# Swapping side chains in an antibody against SAS-6

The starting design is an antibody Fv with no well-defined modelled position on its target, spindle assembly abnormal protein 6 homolog (SAS-6), a centriole protein. Structures and effects on binding here are informed guesses from computation, and none is measured.

Target: MMGSSAVEKLFSRPLPVTAKFAEREERKQTVLITLEMHSITSPIHTKELVVRLTDETDLFFLYTLRLNEEDFQSLKVQQGLLVDFSAFPQRFVDLLELCLQEQHKESPK

Starting design: VH: EVQLVQSGAEVKKPGESLRISCKGSGYNMTDFAIEWVRQMPGKGLEWMGDIFAFNSEINYSPSFQGHVTISADKSISTAYLQWSSLKASDTAMYYCARETLVVLSGFAYWGQGTLVTVSS VL: DIVMTQTPLSLPVTPGEPASISCKSSQSLKSFGLGKNVLTWYLQKPGQSPQLLIYWVSKRASGVPDRFSGSGSGTDFTLKISRVEAEDVGVYYCQNVLPSPPTFGQGTKLEIK

Predicted complex (target, then binder):
């Protein structure tokens, strides 16, 4: 399988989170949240949003979500989302930036 | 308020080493990359590289790879640009800068610049 | 690397008159992740650090007067000043902000004639 690919990093910032694993409620930690858009241009132009959560203090903390347009359509129907795949990455980044504003008390420039 | 304060002007001779600094305040320095930009006398801006101090990720412009060293000390919120052996062609103004909160929007905060003069 | 080419390199302007600066990129500046064109403009006034003017092609940074406007798409971008004032003197730079080496145009020196 041959294809040209490109990656755009859309967001990569540490954020404090409260993580729940299975039934466990209480794990406060700082997680590096990385959003990337992957584009493959050969043979067919396709895009995939990759969300990665890592914790530099825990080598085994790694969660990856990969969504192409087909995956997103299923999610959109299941969750009742009002945006399409082309708009979703910007909306997700906007929400993450709001979380940064709350943490840093900065206004966007 | 977010501020980037750079070390003072330097006058050096060829072959000498130098490390200049950029101290960030008013924000958590590990949350954003610090960018380094060169401006040679009478010339435009050139991106040199950056450091994301949170995980020590460093990227260099191909034109500067191997010619300078970028580093940071998280404990004092300071990034560094360093030469092991200065050349006369290193004479320039050097800026540090920080990106905005808004993705893919460029550099909103700039240090005042550090003038480095290298002459025999 | 994406090459950014500005024209003109020198722009003498009579106060109160409009000014226009062109920036062309060697590759499209459309972010496939955001689905929008991204290009940034800076002004470096004499003796000062650069300051952010316009981002995402047309969005003015905080405190930037509305006489400054940006437009364009793909590889062709324009910064316009509707009525030049004496304080607008300096060098204007466009910048590719895509996540590859960010690159600057060579600068356009705006001066009062």
């Amino acid at each position: 399988m041959m294809g040209s690919s490109a990656v755009e990093k859309l967001f990569s910032r540490p954020l404090p989170v409260t993580a729940k694993f299975a039934e466990r409620e209480e794990r406060k930690q700082t997680v590096l949240i990385t959003l990337e858009m992957h584009s493959i241009t050969s043979p067919i132009h396709t895009k995939e949003l990759v969300v990665r959560l890592t914790d530099e203090t825990d080598l085994f903390f790694l969660y990856t979500l990969r969504l192409n347009e087909e995956d997103f359509q299923s999610l959109k129907v299941q969750q009742g989302l009002l945006v399409d795949f082309s708009a979703f990455p910007q909306r997700f980044v906007d929400l993450l930036e709001l979380c940064l504003q709350e943490q840093h008390k900065e206004s966007p420039k | 308020e977010v501020q980037l304060v750079q070390s003072g002007a330097e006058v050096k001779k060829p072959g000498e080493s130098l490390r200049i600094s950029c101290k960030g305040s008013g924000y958590n320095m590990t949350d954003f990359a610090i960018e380094w930009v060169r401006q040679m006398p009478g010339k435009g801006l050139e991106w040199m590289g950056d450091i994301f101090a949170f995980n020590s990720e460093i990227n260099y412009s191909p034109s500067f790879q191997g010619h300078v060293t970028i580093s940071a000390d998280k404990s004092i919120s300071t990034a560094y640009l360093q030469w092991s052996s200065l050349k006369a062609s290193d004479t320039a103004m050097y800026y540090c800068a920080r990106e905005t909160l808004v993705v893919l929007s460029g550099f909103a905060y700039w240090g005042q610049g550090t003038l480095v003069t290298v002459s025999s | 690397d994406i090459v950014m080419t500005q024209t003109p390199l020198s722009l003498p302007v009579t106060p109160g008159e409009p000014a226009s600066i062109s920036c062309k990129s060697s590759q499209s500046l459309k972010s496939f992740g955001l689905g929008k064109n991204v290009l940034t403009w800076y002004l470096q006034k004499p003796g000062q650090s650069p300051q952010l003017l316009i981002y995402w092609v047309s969005k003015r940074a905080s405190g930037v007067p509305d006489r400054f406007s940006g437009s364009g798409s793909g590889t062709d971008f324009t910064l316009k000043i509707s009525r030049v004032e004496a304080e607008d003197v300096g060098v204007y730079y466009c910048q590719n902000v895509l996540p590859s080496p960010p690159t600057f145009g060579q600068g356009t020196k705006l001066e009062i004639k």

Numbering is sequential along each chain. Each mutant is built from and compared with the parent, the best design so far.

## Heavy-chain A33W and L101Y, light-chain K36R

The model suggests that these swaps leave affinity much higher than before, and this mutant becomes the parent. A pose emerges, with heavy-chain Y101 in CDR-H3 resting against target helix residues V93 and E97. A broad ring with a polar tip plausibly suits this partly greasy, partly charged surface. Heavy-chain W33 and light-chain R36 make no consistent contact, but the three swaps share the credit.

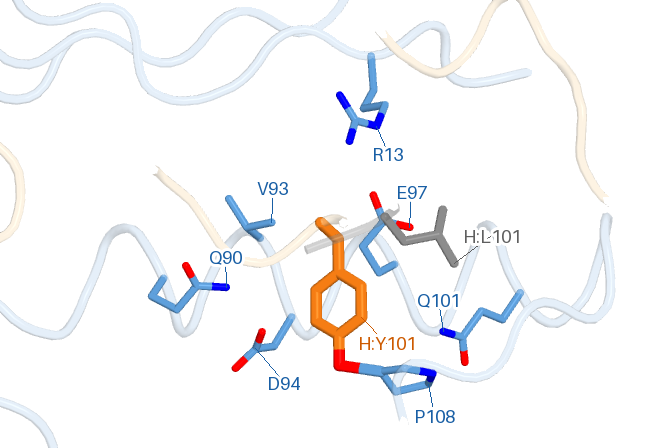
Heavy-chain L101Y near target V93 and E97, with the old side chain gray, the new one orange and target residues blue. Dashes in these pictures mark polar contacts in a single prediction; the discussion ignores those that don't recur across predictions.

## Heavy-chain D31L, light-chain G35R

The predicted outcome for target engagement is a large loss. In the parent, heavy-chain D31 lies against target R13, while light-chain G35 grazes target S86. The mutant has no reliable pose. Leucine removes a negative charge beside an arginine, a possible cost, though either swap could be responsible.

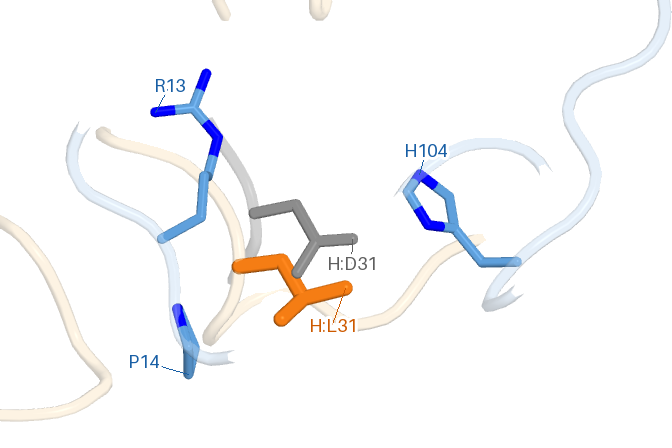
Heavy-chain D31L with target R13, P14 and H104.

## Heavy-chain Y101D, light-chain S31T

Checked in silico, this pair looks like a major downgrade, and the pose dissolves. Aspartate replaces the ring covering target V93 and E97, probably bringing like charges together. Threonine adds a branch where light-chain S31 hydrogen-bonds to target E8, which may also hurt.

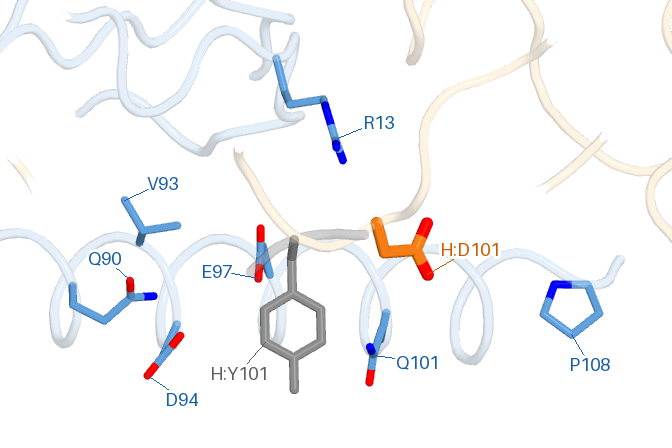
Heavy-chain Y101D near target V93, D94 and E97.

## Heavy-chain D31L, light-chain G35R and L98Y

Against the parent, this trio likely loses heavily on binding. Light-chain L98 in CDR-L3 only brushes target E8, and putting tyrosine there does not restore the pose lost with the other two swaps.

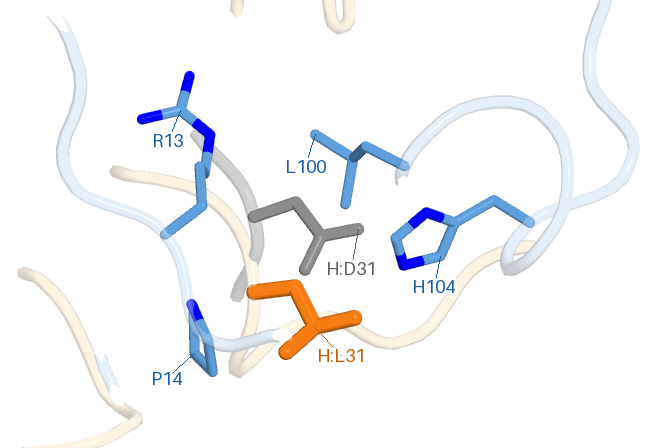
Heavy-chain D31L with target R13, P14, L100 and H104.

## Light-chain G33I and L34Y

This mutant should bind far less avidly than the parent. In CDR-L1, G33 hydrogen-bonds through its backbone to target E8, and L34 skims target E8, S86 and P89. With both enlarged, no dependable pose remains. A branched residue may disfavor the loop shape that glycine allows.

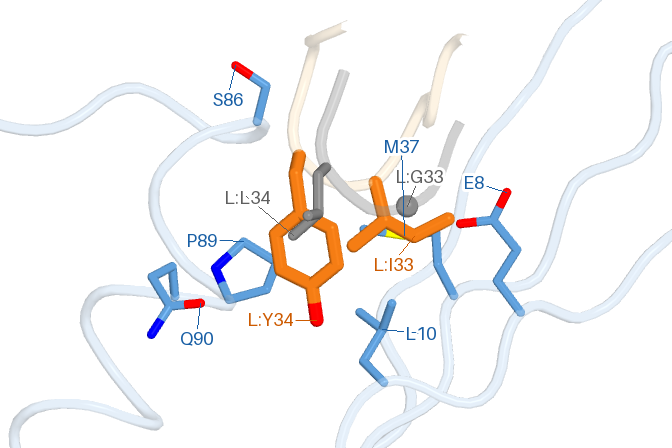
Light-chain G33I and L34Y, overlaid on the parent's pose near target E8, S86 and P89.

## Heavy-chain D31L, V102L and L104H

In this variant, predicted recognition is poorer, though a pose survives. Heavy-chain L31 trades target R13 for P14 and H104. Heavy-chain L102 packs against target E97, where valine only grazed Q90, and the new histidine remains marginal. Elsewhere, heavy-chain E99 gains a salt bridge to target R13, but heavy-chain F32 loses its contact with R13 and V103 its backbone hydrogen bond to target Q90. These mixed changes single out no culprit.

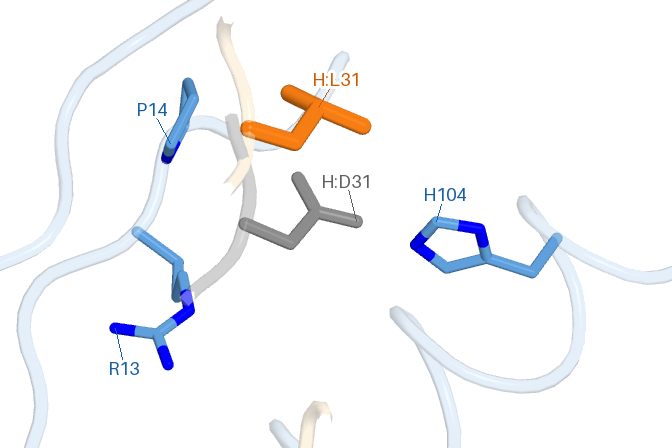
Heavy-chain D31L beside target R13, P14 and H104.

## Heavy-chain F54G and Y101T, light-chain L34Q

The model suggests that these swaps leave affinity much lower, with no settled pose. Heavy-chain F54 in CDR-H2 covers target P14, T30 and L32, while Y101 covers target V93 and E97. Removing both rings presumably strips two packing surfaces, and light-chain L34Q makes a lightly touching residue polar.

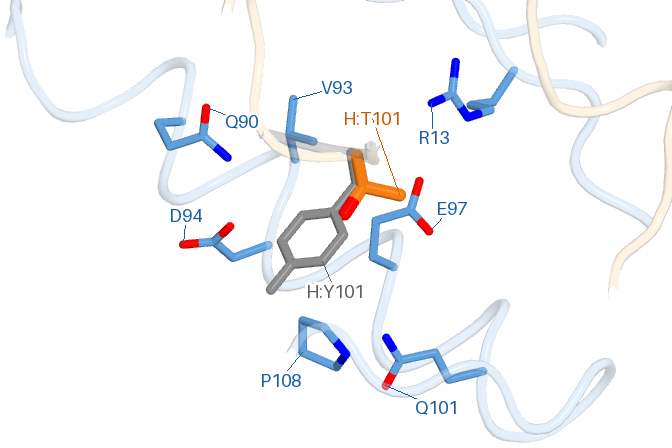
Heavy-chain Y101T, overlaid on the parent's pose near target V93 and E97.

## Heavy-chain D31L, light-chain F32E

The computed outcome for engagement is a steep loss, and the pose disappears. Light-chain F32 lies across target A6, V7, E8, M37 and S39, with backbone hydrogen bonds to E8 and K47. Glutamate gives up that packing and may repel E8. Heavy-chain D31L again removes the acid beside target R13, so blame cannot be divided.

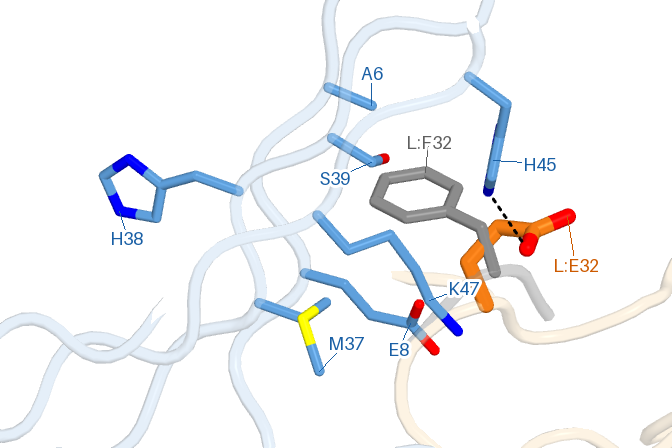
Light-chain F32E among target A6, E8, M37, S39 and K47.

## Light-chain G33Y and P99R

In silico, this looks like a severe downgrade. Light-chain G33 and P99 both meet target E8, through a backbone hydrogen bond and packing respectively. Arginine might complement that acid, yet the mutant finds no convincing pose. Replacing glycine and proline may reshape both loops.

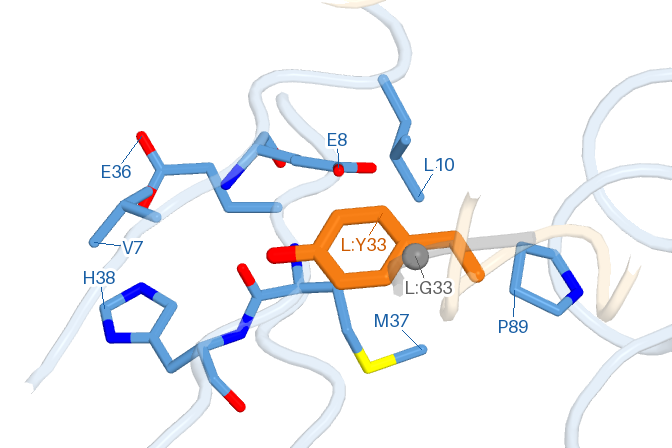
Light-chain G33Y, overlaid on the parent's pose near target E8, L10 and M37.

## Heavy-chain F52L, light-chain G35R

Against the parent, this pair likely wins on binding, and both swaps carry forward. Light-chain R35 reaches target S86, packing against it and adding hydrogen bonds, including one to its backbone. Heavy-chain L52 keeps target P14 but gives up S12 and L32. Heavy-chain D31 gains a hydrogen bond to target H104, while heavy-chain V103 loses target L10 and Q90. Light-chain G35R is evidently tolerable here, which casts suspicion on heavy-chain D31L in their earlier pairings.

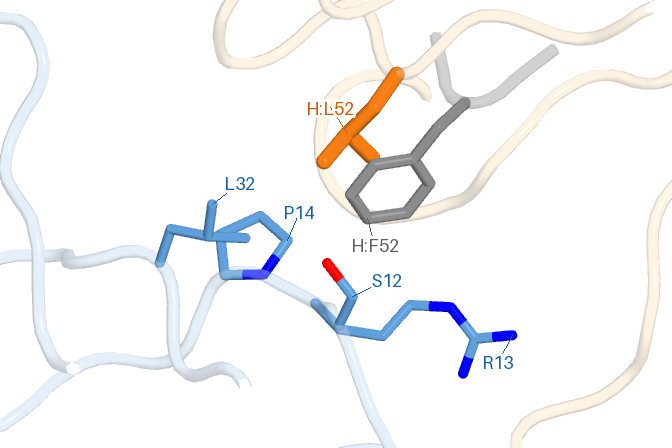
Heavy-chain F52L with target S12, P14 and L32.

## Heavy-chain F54L, light-chain L98Y

This mutant should bind less avidly than the parent. Heavy-chain F54 spans target P14, T30, V31 and L32, whereas leucine retains only P14. Light-chain Y98 packs more fully against target E8, apparently too little compensation for the missing flat ring.

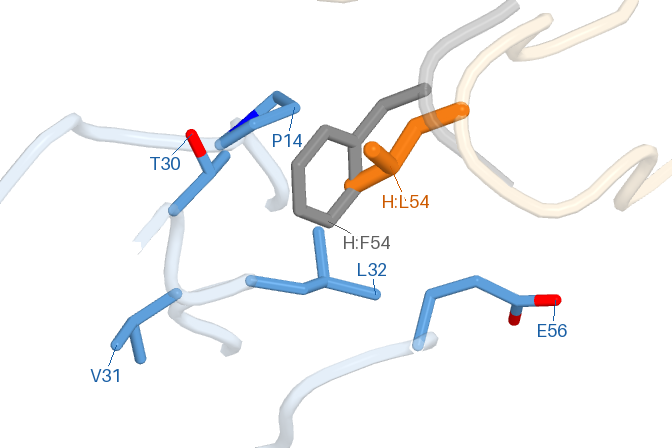
Heavy-chain F54L with target P14, T30, V31 and L32.

## Heavy-chain R98N, light-chain G33S

Predicted recognition is much poorer in this variant. Heavy-chain R98 forms a salt bridge with target E106, while the shorter, neutral asparagine holds no lasting contact. Light-chain S33 hydrogen-bonds to target E8 and adds contacts with L10 and Q90. The lost charge pair is a plausible cause, although heavy-chain Y101 also leaves target E97, and serine could contribute by shifting the fit.

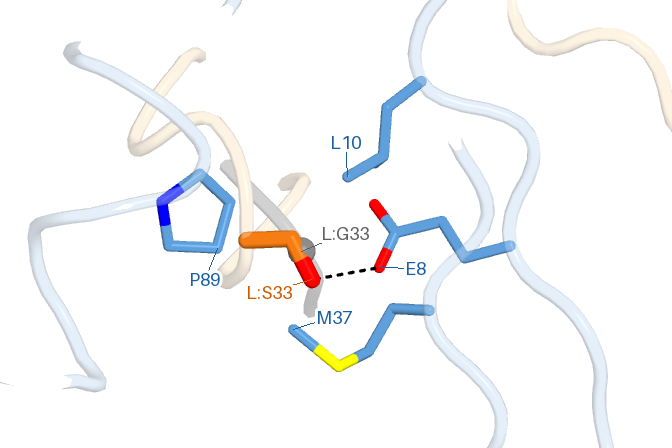
Light-chain G33S near target E8 and L10.

## Heavy-chain V102L, light-chain A61L

The model suggests that these swaps leave affinity higher, and this mutant becomes the parent. Both lengthen a side chain that scarcely reaches the target. Heavy-chain L102 now packs against target E97, and light-chain L61 in CDR-L2 against target K109, probably using the carbon stems of those charged residues. Heavy-chain Y101 also gains K109, though light-chain R35 loses its bond to the target S86 backbone. Heavy-chain V102L appeared earlier in a losing mutant, so its own contribution remains uncertain.

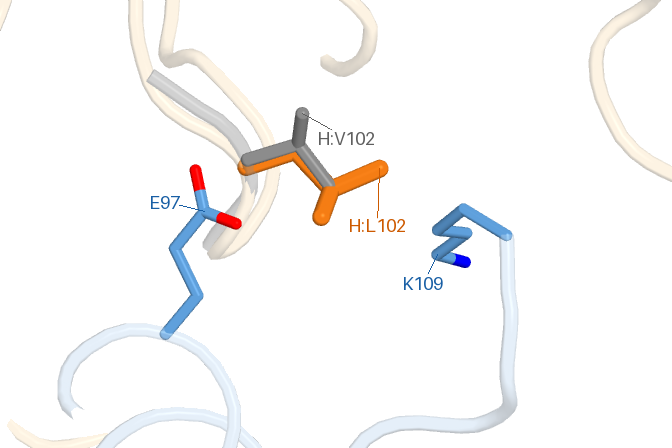
Heavy-chain V102L with target E97 and K109.

## Heavy-chain W33N and E99W

The predicted outcome for engagement is a loss. By now, heavy-chain W33 packs against target R13 and hydrogen-bonds to the S12 backbone, while heavy-chain E99 forms a salt bridge with R13. Asparagine keeps neither contact, and the new tryptophan hardly reaches R13. That arginine seems to prefer its original ring and acid.

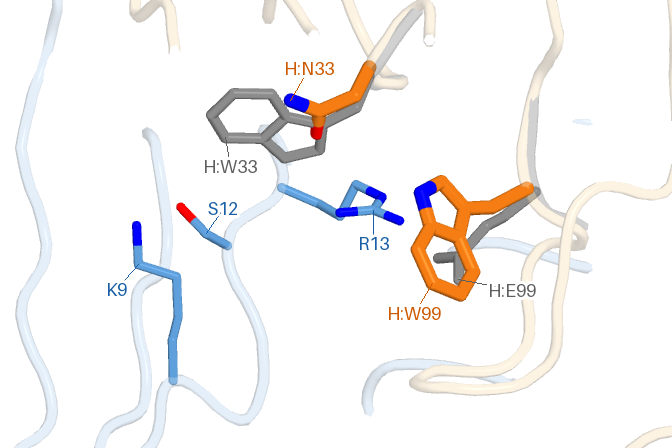
Heavy-chain W33N and E99W near target S12 and R13.

## What this target wants

The best design carries heavy-chain A33W, F52L, L101Y and V102L with light-chain G35R, K36R and A61L. It is predicted to bind far better than the start, with moderate confidence in its interface.

Final design: VH: EVQLVQSGAEVKKPGESLRISCKGSGYNMTDFWIEWVRQMPGKGLEWMGDILAFNSEINYSPSFQGHVTISADKSISTAYLQWSSLKASDTAMYYCARETYLVLSGFAYWGQGTLVTVSS VL: DIVMTQTPLSLPVTPGEPASISCKSSQSLKSFGLRRNVLTWYLQKPGQSPQLLIYWVSKRLSGVPDRFSGSGSGTDFTLKISRVEAEDVGVYYCQNVLPSPPTFGQGTKLEIK

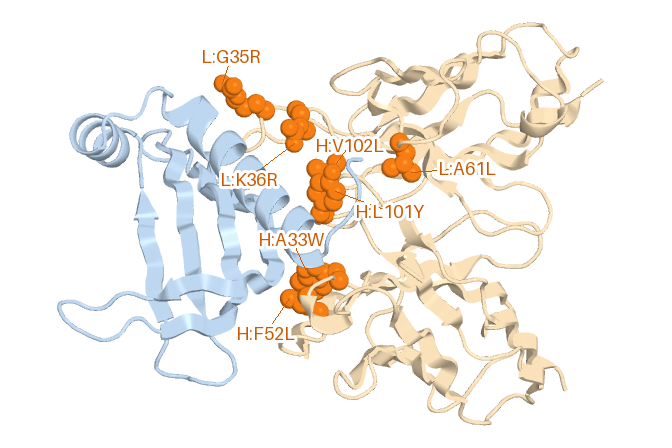
The final complex, with the target pale blue, the binder pale orange and changed side chains as orange spheres.

The predictions favor aromatic rings at four sites: heavy-chain Y101 along the target helix at E97, L100 and Q101; heavy-chain F54 over target P14 and T30 to L32; heavy-chain W33 against target R13; and light-chain F32 by target E8 and M37. They favor complementary charges, with heavy-chain E99 facing target R13 and heavy-chain R98 facing target E106. Heavy-chain D31 supplies hydrogen bonds to target Q103 and H104, while small light-chain S31 and G33 bond to target E8. Leucines at heavy-chain 102 and light-chain 61 appear to suit target E97 and K109.

The predictions discourage shrinking those rings, breaking those salt bridges, placing leucine at heavy-chain 31 or enlarging light-chain G33. Because every mutant combines swaps, each single-position preference remains an inference.